A proline flanked by a phenylalanine and an alanine lies at the heart of this site on a DUF2190 family protein from Negativibacillus, with acidic residues, lysines and serines around it. The binder is a nanobody, numbered sequentially along its chain. All structures and effects on binding described here are computed, not measured.

Target sequence: MAVYIQKGDRIDYKNDTEAVIKSGDVVVMGTNRIAVADCQIEVGAVGALALTGVWEFPADTSAAIEFGAIAYWDDSSKTMKAAKSASEIPAGICVKKKESSGATVQVRLQDCLAAAAQPASLQE

Starting nanobody, the first lead: QVQLVESGGGLVRTGGSLRLSCAASGSSSHNLYSKWYRQAPGLQREWIATIDSHGHVGYASSVEGRFTGSRENEETVYLYLNNLEPEDTAVYYCEVIDFRERRAYWGQGTQVTVSS

This is the structural model for those sequences.
């Protein structure tokens, strides 16, 4: 049996890390998605993470990301990439083509679960 | 328009240390991301560290534990290179992304040479 709690565009998140989470920070949720902090979340405090919406992220300036393609978040380099080569996380769908030299990319956050665990199809 | 100046490269012996700096001027001080790359002769350019606008730092595994990035202010970041080895010899580049302008800027590079 299931009980409705909320719409789910945002979730409550307790900051159990050692650092303040600032508004706009990317928060990684396992290996399958990212969220974006809506506001500053102090250490030990609860704040909101956005799970939906179109957000603009820094992007890899060596490759294009096509309209409708999956954008992958590399949490180590703090950039969106066109393909998963290792531990990059599928963040969502690119909603406006990013030219190869483009510095940022607009991504609609969503689950891209079917593609996340199949690196052989990525050929990087 | 942003102007980038890298500095702090030079010749150092194995085990030595250097401090690289990347100073960006002429831009909005908001939403800047700073990244460090290096390129050794005959090799592909390698990302080594990112210092985001909030001061968060990420490192490539090849340099983690030896290199430390920090942000001094909205215009200037440092990369501390410790325990240098001959394999660290490369030209080190700074890239800055200005989110307000949606543009990336690159410096000219600073040479680091590690003698054995």
């Amino acid at each position: 049996m299931a009980v409705y709690i909320q719409k789910g565009d945002r979730i409550d998140y307790k900051n159990d890390t050692e650092a303040v989470i600032k508004s706009g920070d990317v928060v990684v949720m396992g290996t399958n998605r990212i969220a974006v902090a809506d506001c500053q979340i102090e250490v030990g405090a609860v704040g909101a993470l956005a799970l939906t919406g179109v957000w603009e992220f820094p992007a890899d300036t060596s490759a294009a990301i096509e309209f409708g393609a999956i954008a992958y978040w590399d949490d180590s380099s703090k950039t969106m990439k066109a393909a998963k080569s290792a531990s990059e996380i599928p963040a969502g769908i690119c909603v406006k083509k990013k030219e190869s030299s483009g510095a940022t990319v607009q991504v609609r956050l969503q689950d891209c679960l079917a593609a996340a665990a199949q690196p052989a199809s990525l050929q990087e | 328009q942003v102007q980038l100046v890298e500095s702090g490269g030079g010749l150092v012996r194995t085990g030595g240390s250097l401090r690289l700096s990347c100073a960006a001027s002429g831009s909005s001080s908001h939403n800047l991301y700073s990244k460090w790359y290096r390129q050794a002769p005959g090799l592909q350019r390698e990302w080594i560290a990112t210092i985001d606008s909030h001061g968060h730092v990420g490192y490539a595994s090849s340099v983690e534990g030896r290199f430390t990035g920090s942000r001094e202010n909205e215009e200037t970041v440092y990369l501390y290179l410790n325990n240098l080895e001959p394999e660290d010899t490369a030209v080190y580049y700074c890239e800055v992304i200005d989110f307000r302008e949606r543009r990336a800027y690159w410096g000219q590079g600073t040479q680091v040479t590690v003698s054995s």

What does Phe99Tyr in the nanobody's CDR3 do to binding? It greatly impairs predicted binding. Phe99 rests against target Phe57, Pro58 and Thr104. The added hydroxyl may fit this largely nonpolar patch poorly, but the variant cannot be placed reliably.

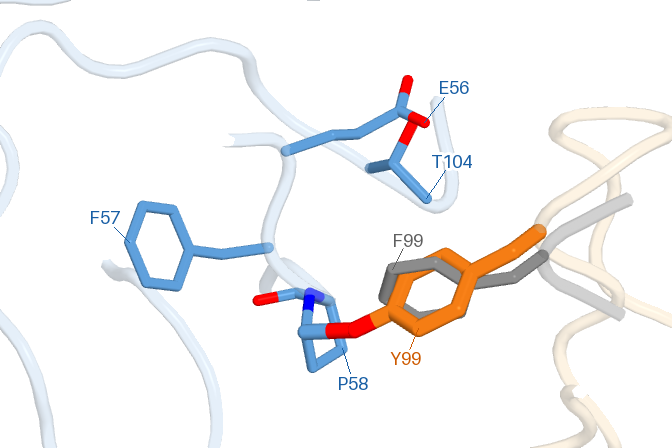
Phe99Tyr, with the old side chain gray, the new one orange, and target Glu56, Phe57, Pro58 and Thr104 blue. Only one of the repeated predictions is pictured each time, with dashes for its possible hydrogen bonds; the text follows the consensus of the predictions, so the two can differ.

Does Lys35Phe/Phe99Tyr outperform the current lead? No, it is predicted to bind far worse. Replacing CDR1's Lys35, which touches target Thr79, with an aromatic ring fails to rescue Tyr99, and the binding geometry is again uncertain.

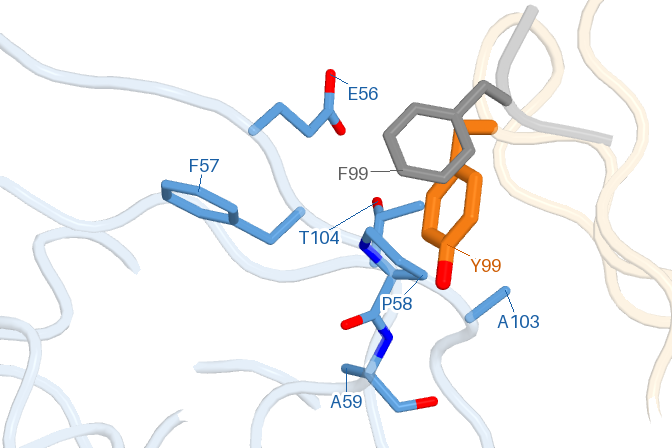
Phe99Tyr, laid onto the earlier design's pose, near target Phe57, Pro58 and Thr104.

How does Arg102Ser rate as a mutation? Harmful to binding, the prediction says. CDR3's Arg102 forms a salt bridge with target Glu56. Serine presumably lacks the necessary reach and charge, though its own contacts are unresolved.

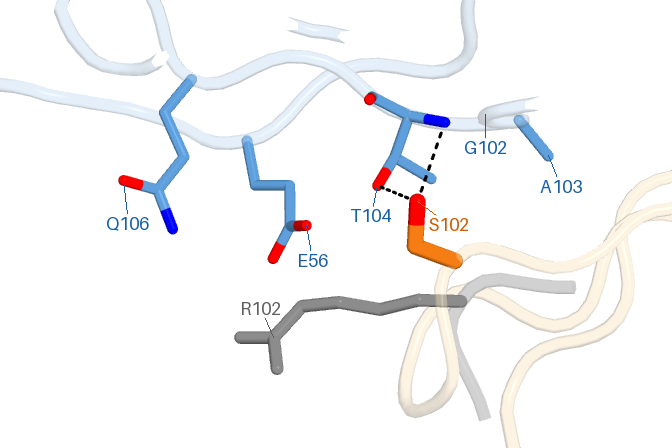
Arg102Ser beside target Glu56, Thr104 and Gln106.

What effect does Ile97Val have? It sharply weakens modelled binding. CDR3's Ile97 lies against target Ala103. Valine is one carbon smaller and may leave a gap, although there is no dependable model to confirm this.

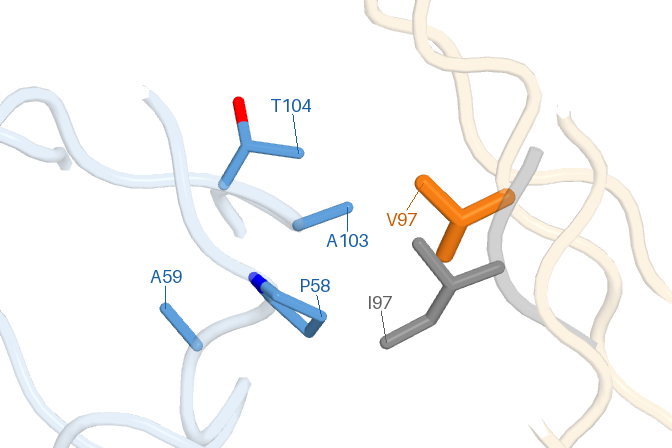
Ile97Val near target Pro58, Ala59 and Ala103.

Does Tyr33Phe/Gly58Asn beat the current lead? No, its computed binding is much poorer. CDR1's Tyr33 leans on target Pro58 and Lys78, while CDR2's Gly58 grazes target Ser76. With the variant's placement unclear, either the lost hydroxyl or the added side chain could be responsible.

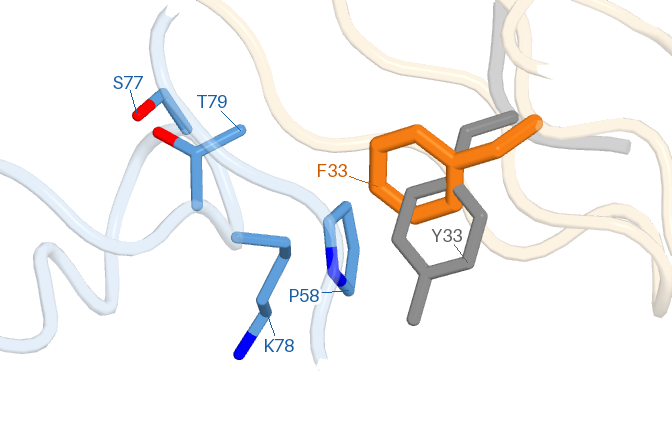
Tyr33Phe beside target Pro58 and Lys78.

How should Thr50Ile/Tyr59Arg/Arg103Ile be judged? Very harmful, by prediction. CDR2's Thr50 hydrogen-bonds to the backbone of target Ser77, which an isoleucine side chain cannot do. Binder Tyr59 and Arg103 only brush the target. That makes position 50 a natural suspect, but the mutations are not separated and no trustworthy complex emerges.

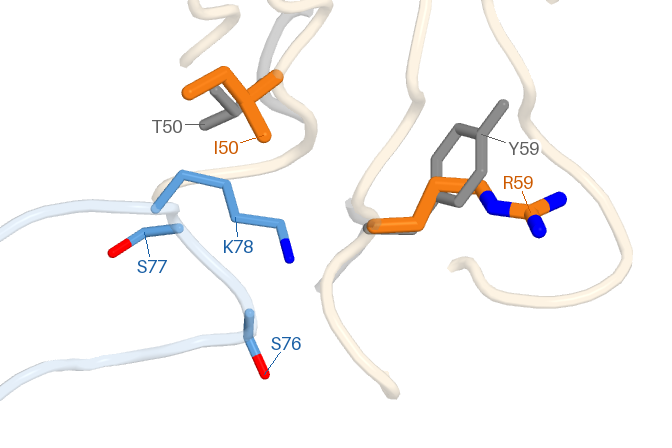
Thr50Ile/Tyr59Arg alongside target Ser76, Ser77 and Lys78.

What does Arg102Gly do to binding? It is expected to impair it. The new geometry is uncertain, but glycine, like serine, cannot form the salt bridge to target Glu56, which suggests that this charge pair matters.

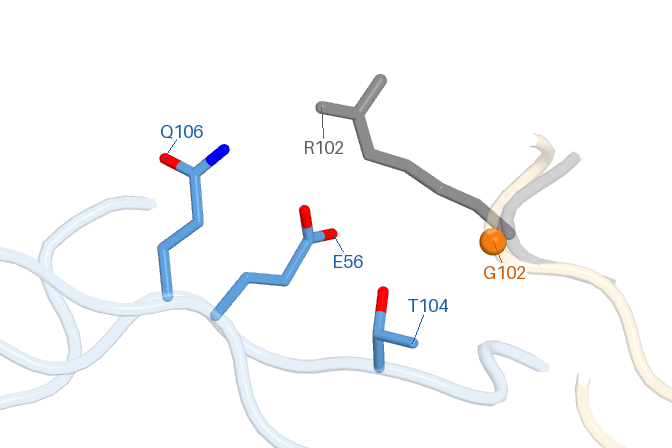
Arg102Gly near target Glu56, Thr104 and Gln106.

Is Gly58Arg/Glu95Ile/Arg103Gln better than the current lead? No, predicted binding falls far short. Isoleucine cannot keep binder Glu95's hydrogen bond to target Thr61, and Arg58 adds bulk near target Ser76. Without a reliable structure, the cause remains open.

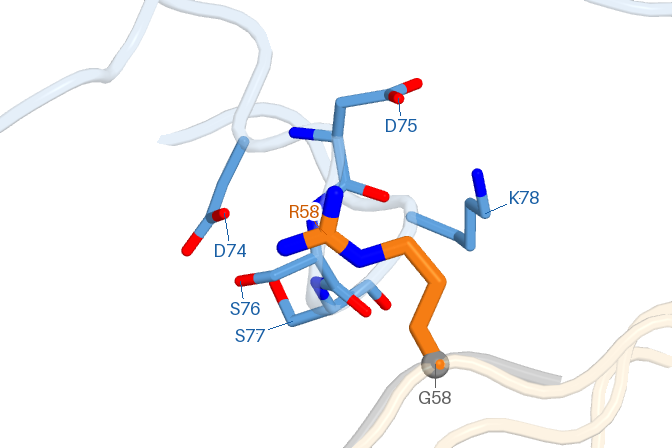
Gly58Arg, laid onto the earlier design's pose, beside target Asp75, Ser76 and Ser77.

How does His56Asn/Arg102Lys rate? Beneficial to predicted binding, so it becomes the current lead. CDR2's Asn56 keeps histidine's hydrogen bond to target Asp25 while giving up the packing against it. Lys102 preserves both the packing and the salt bridge with target Glu56. Both polar interactions survive, but the contacts do not explain the gain or show which mutation supplies it.

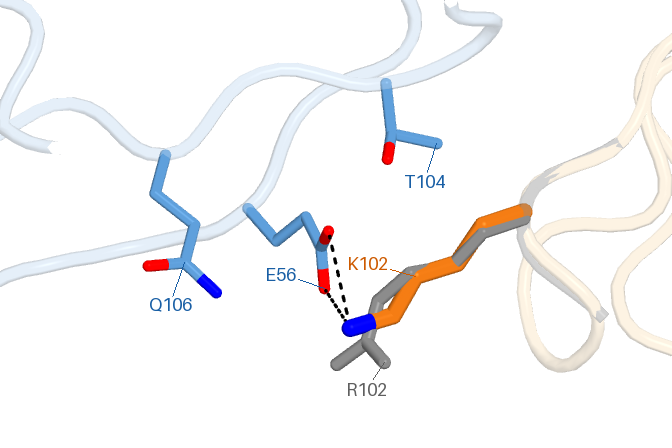
Arg102Lys beside target Glu56, Thr104 and Gln106.

What happens with His54Asn/Phe99Met/Arg103Ala? Modelled binding improves, and all three mutations are carried forward. Like histidine, CDR2's Asn54 touches target Lys22 and hydrogen-bonds to Asp25. It also gains hydrogen bonds from its own backbone to Lys22 and to the backbone of target Ser23. Flexible Met99 retains phenylalanine's partners and reaches target Glu56 too, while binder position 103 stays peripheral. The added contacts plausibly help, though no mutation can be credited alone.

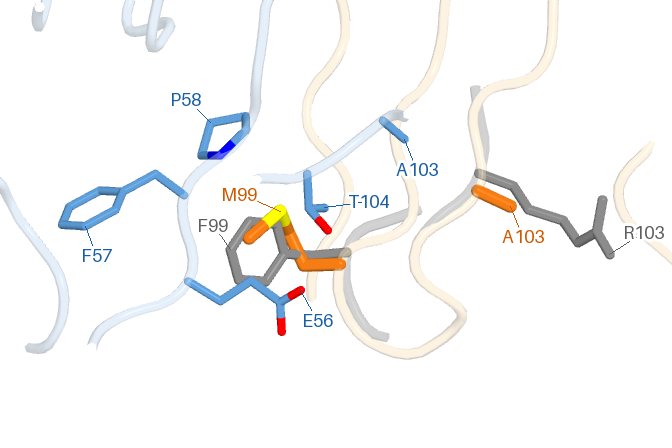
Phe99Met/Arg103Ala near target Glu56, Phe57, Pro58, Ala103 and Thr104.

Does Gly58Thr outperform this new lead? No, it underperforms in the prediction. Threonine gains a hydrogen bond to the backbone of target Ser76 and meets Lys78. Elsewhere, however, binder Asn54 loses its hydrogen bonds to target Lys22 and Ser23, and Asn56 loses its bond to Asp25. A side chain here may shift CDR2, costing more than it earns.

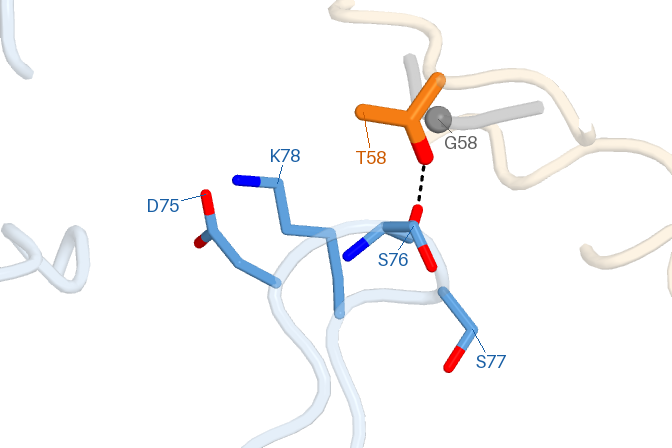
Gly58Thr beside target Ser76, Ser77 and Lys78.

What is the verdict on Tyr33Val/Asn54Ile? Harmful to computed binding. Val33 still contacts target Pro58. Ile54 keeps its backbone hydrogen bond to target Lys22 but loses the bonds to Ser23 and Asp25, leaving hydrocarbon against a carboxylate. That mismatch is a plausible cause, though valine may contribute.

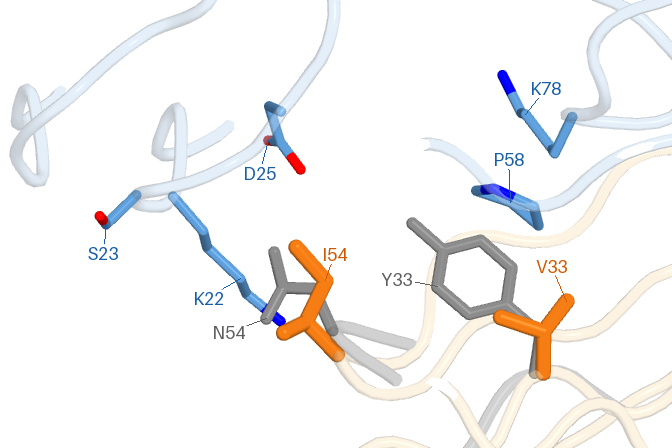
Tyr33Val/Asn54Ile with target Lys22, Ser23, Asp25 and Pro58.

How does Asp52Asn/Glu95His affect binding? It is predicted to impair it severely. Asn52 removes a like-charge pairing with target Asp25 and touches Lys78, while His95 still hydrogen-bonds to target Thr61. Binder Asn54 loses its bond to target Ser23, but these contacts hardly explain so large a drop.

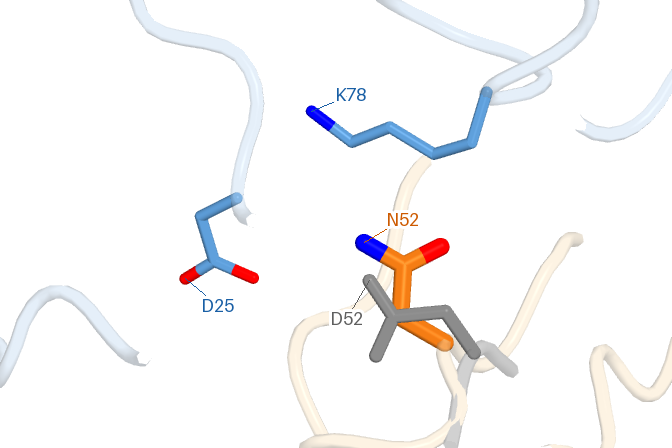
Asp52Asn with target Asp25 and Lys78.

Does Tyr33Trp/Gly58Tyr/Ile97Val surpass the current lead? No, it is expected to bind much more weakly, and its placement is unreliable. Larger rings may crowd target Pro58 and Ser76, and the variant also includes Ile97Val, which was very damaging alone in the starting design.

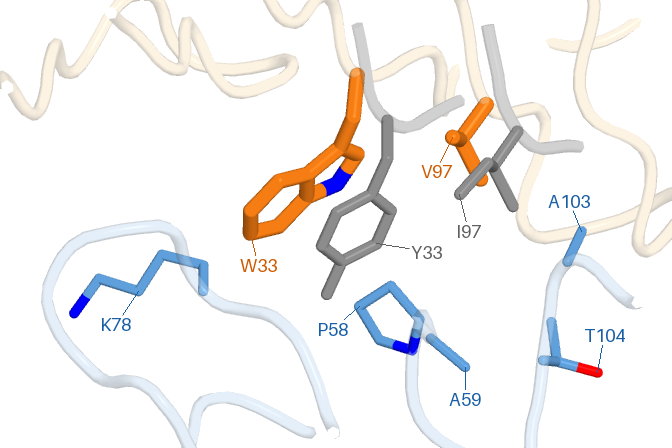
Tyr33Trp/Ile97Val near target Pro58, Lys78 and Ala103.

How does Asn56Asp/Met99Trp/Ala103Tyr rate? Very harmful to modelled binding, with no credible complex to inspect. Asp56 may repel target Asp25, tryptophan may overfill the patch around target Phe57 and Pro58, and tyrosine enlarges a marginal contact position. Any of these could contribute.

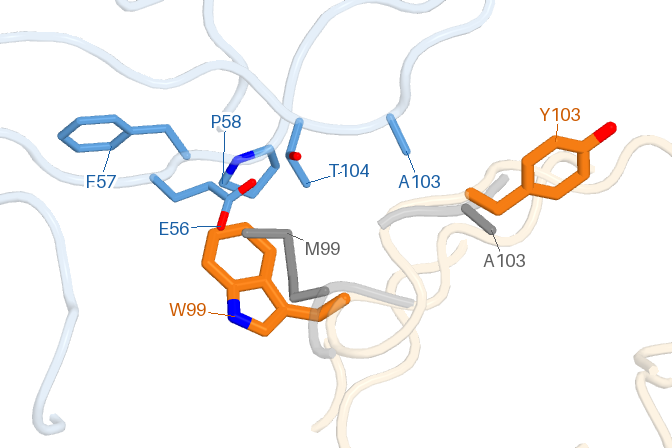
Met99Trp/Ala103Tyr near target Glu56, Phe57, Pro58 and Thr104.

What does Tyr33Asn do to binding? It enhances predicted binding and is kept. Asparagine scarcely reaches target Pro58, where tyrosine had rested, but binder Ile97 now settles against that proline. Removing the ring may let CDR3 fit more closely. Valine is also small, but its pairing with Asn54Ile could have masked any such benefit.

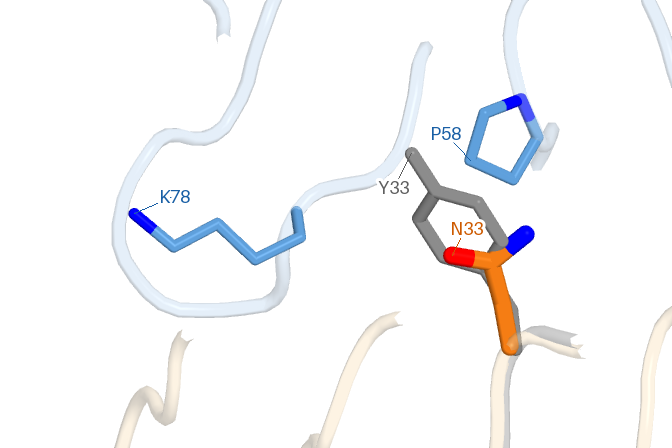
Tyr33Asn beside target Pro58 and Lys78.

The best design overall carries Tyr33Asn/His54Asn/His56Asn/Phe99Met/Arg102Lys/Arg103Ala. Its interface is modelled with confidence, and its predicted binding is far better than that of the starting nanobody.

Final sequence: QVQLVESGGGLVRTGGSLRLSCAASGSSSHNLNSKWYRQAPGLQREWIATIDSNGNVGYASSVEGRFTGSRENEETVYLYLNNLEPEDTAVYYCEVIDMREKAAYWGQGTQVTVSS

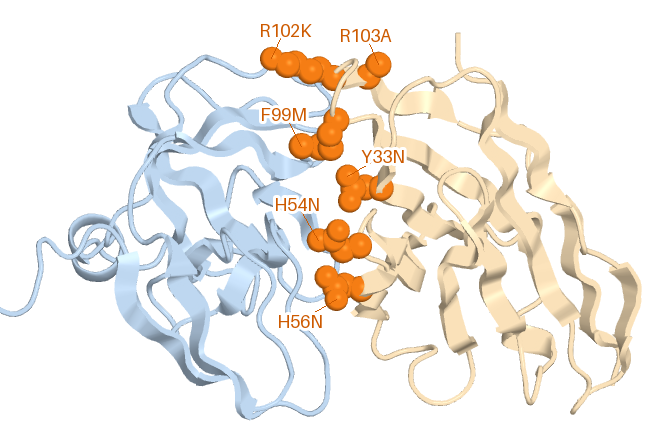
The final complex, with the target pale blue, the binder pale orange and the side chains that differ from the start as orange spheres.

The predictions favor a binder with a closely fitted nonpolar center and polar anchors around it. In CDR3, Ile97 and Met99 cover target Phe57, Pro58, Ala103 and Thr104, with a small asparagine nearby at binder position 33. A long, positive side chain at position 102 pairs with target Glu56. In CDR2, neutral hydrogen-bonding residues at positions 54 and 56 suit target Lys22, Ser23 and Asp25.

The favored design also retains Trp47 and Thr50 against the target's Ser76 to Lys78 stretch, Lys35 at target Thr79 and Glu95 at target Thr61, although none of these is tested alone.

The predictions argue most directly against shortening Ile97, placing tyrosine at 99, putting a small uncharged residue at 102, or replacing Gly58 with threonine. Combined mutations also cast doubt on hydrophobic residues at 50 and 54, an acid at 56 and tryptophan at 99. A new local contact is best weighed against the hydrogen bonds it may disturb elsewhere.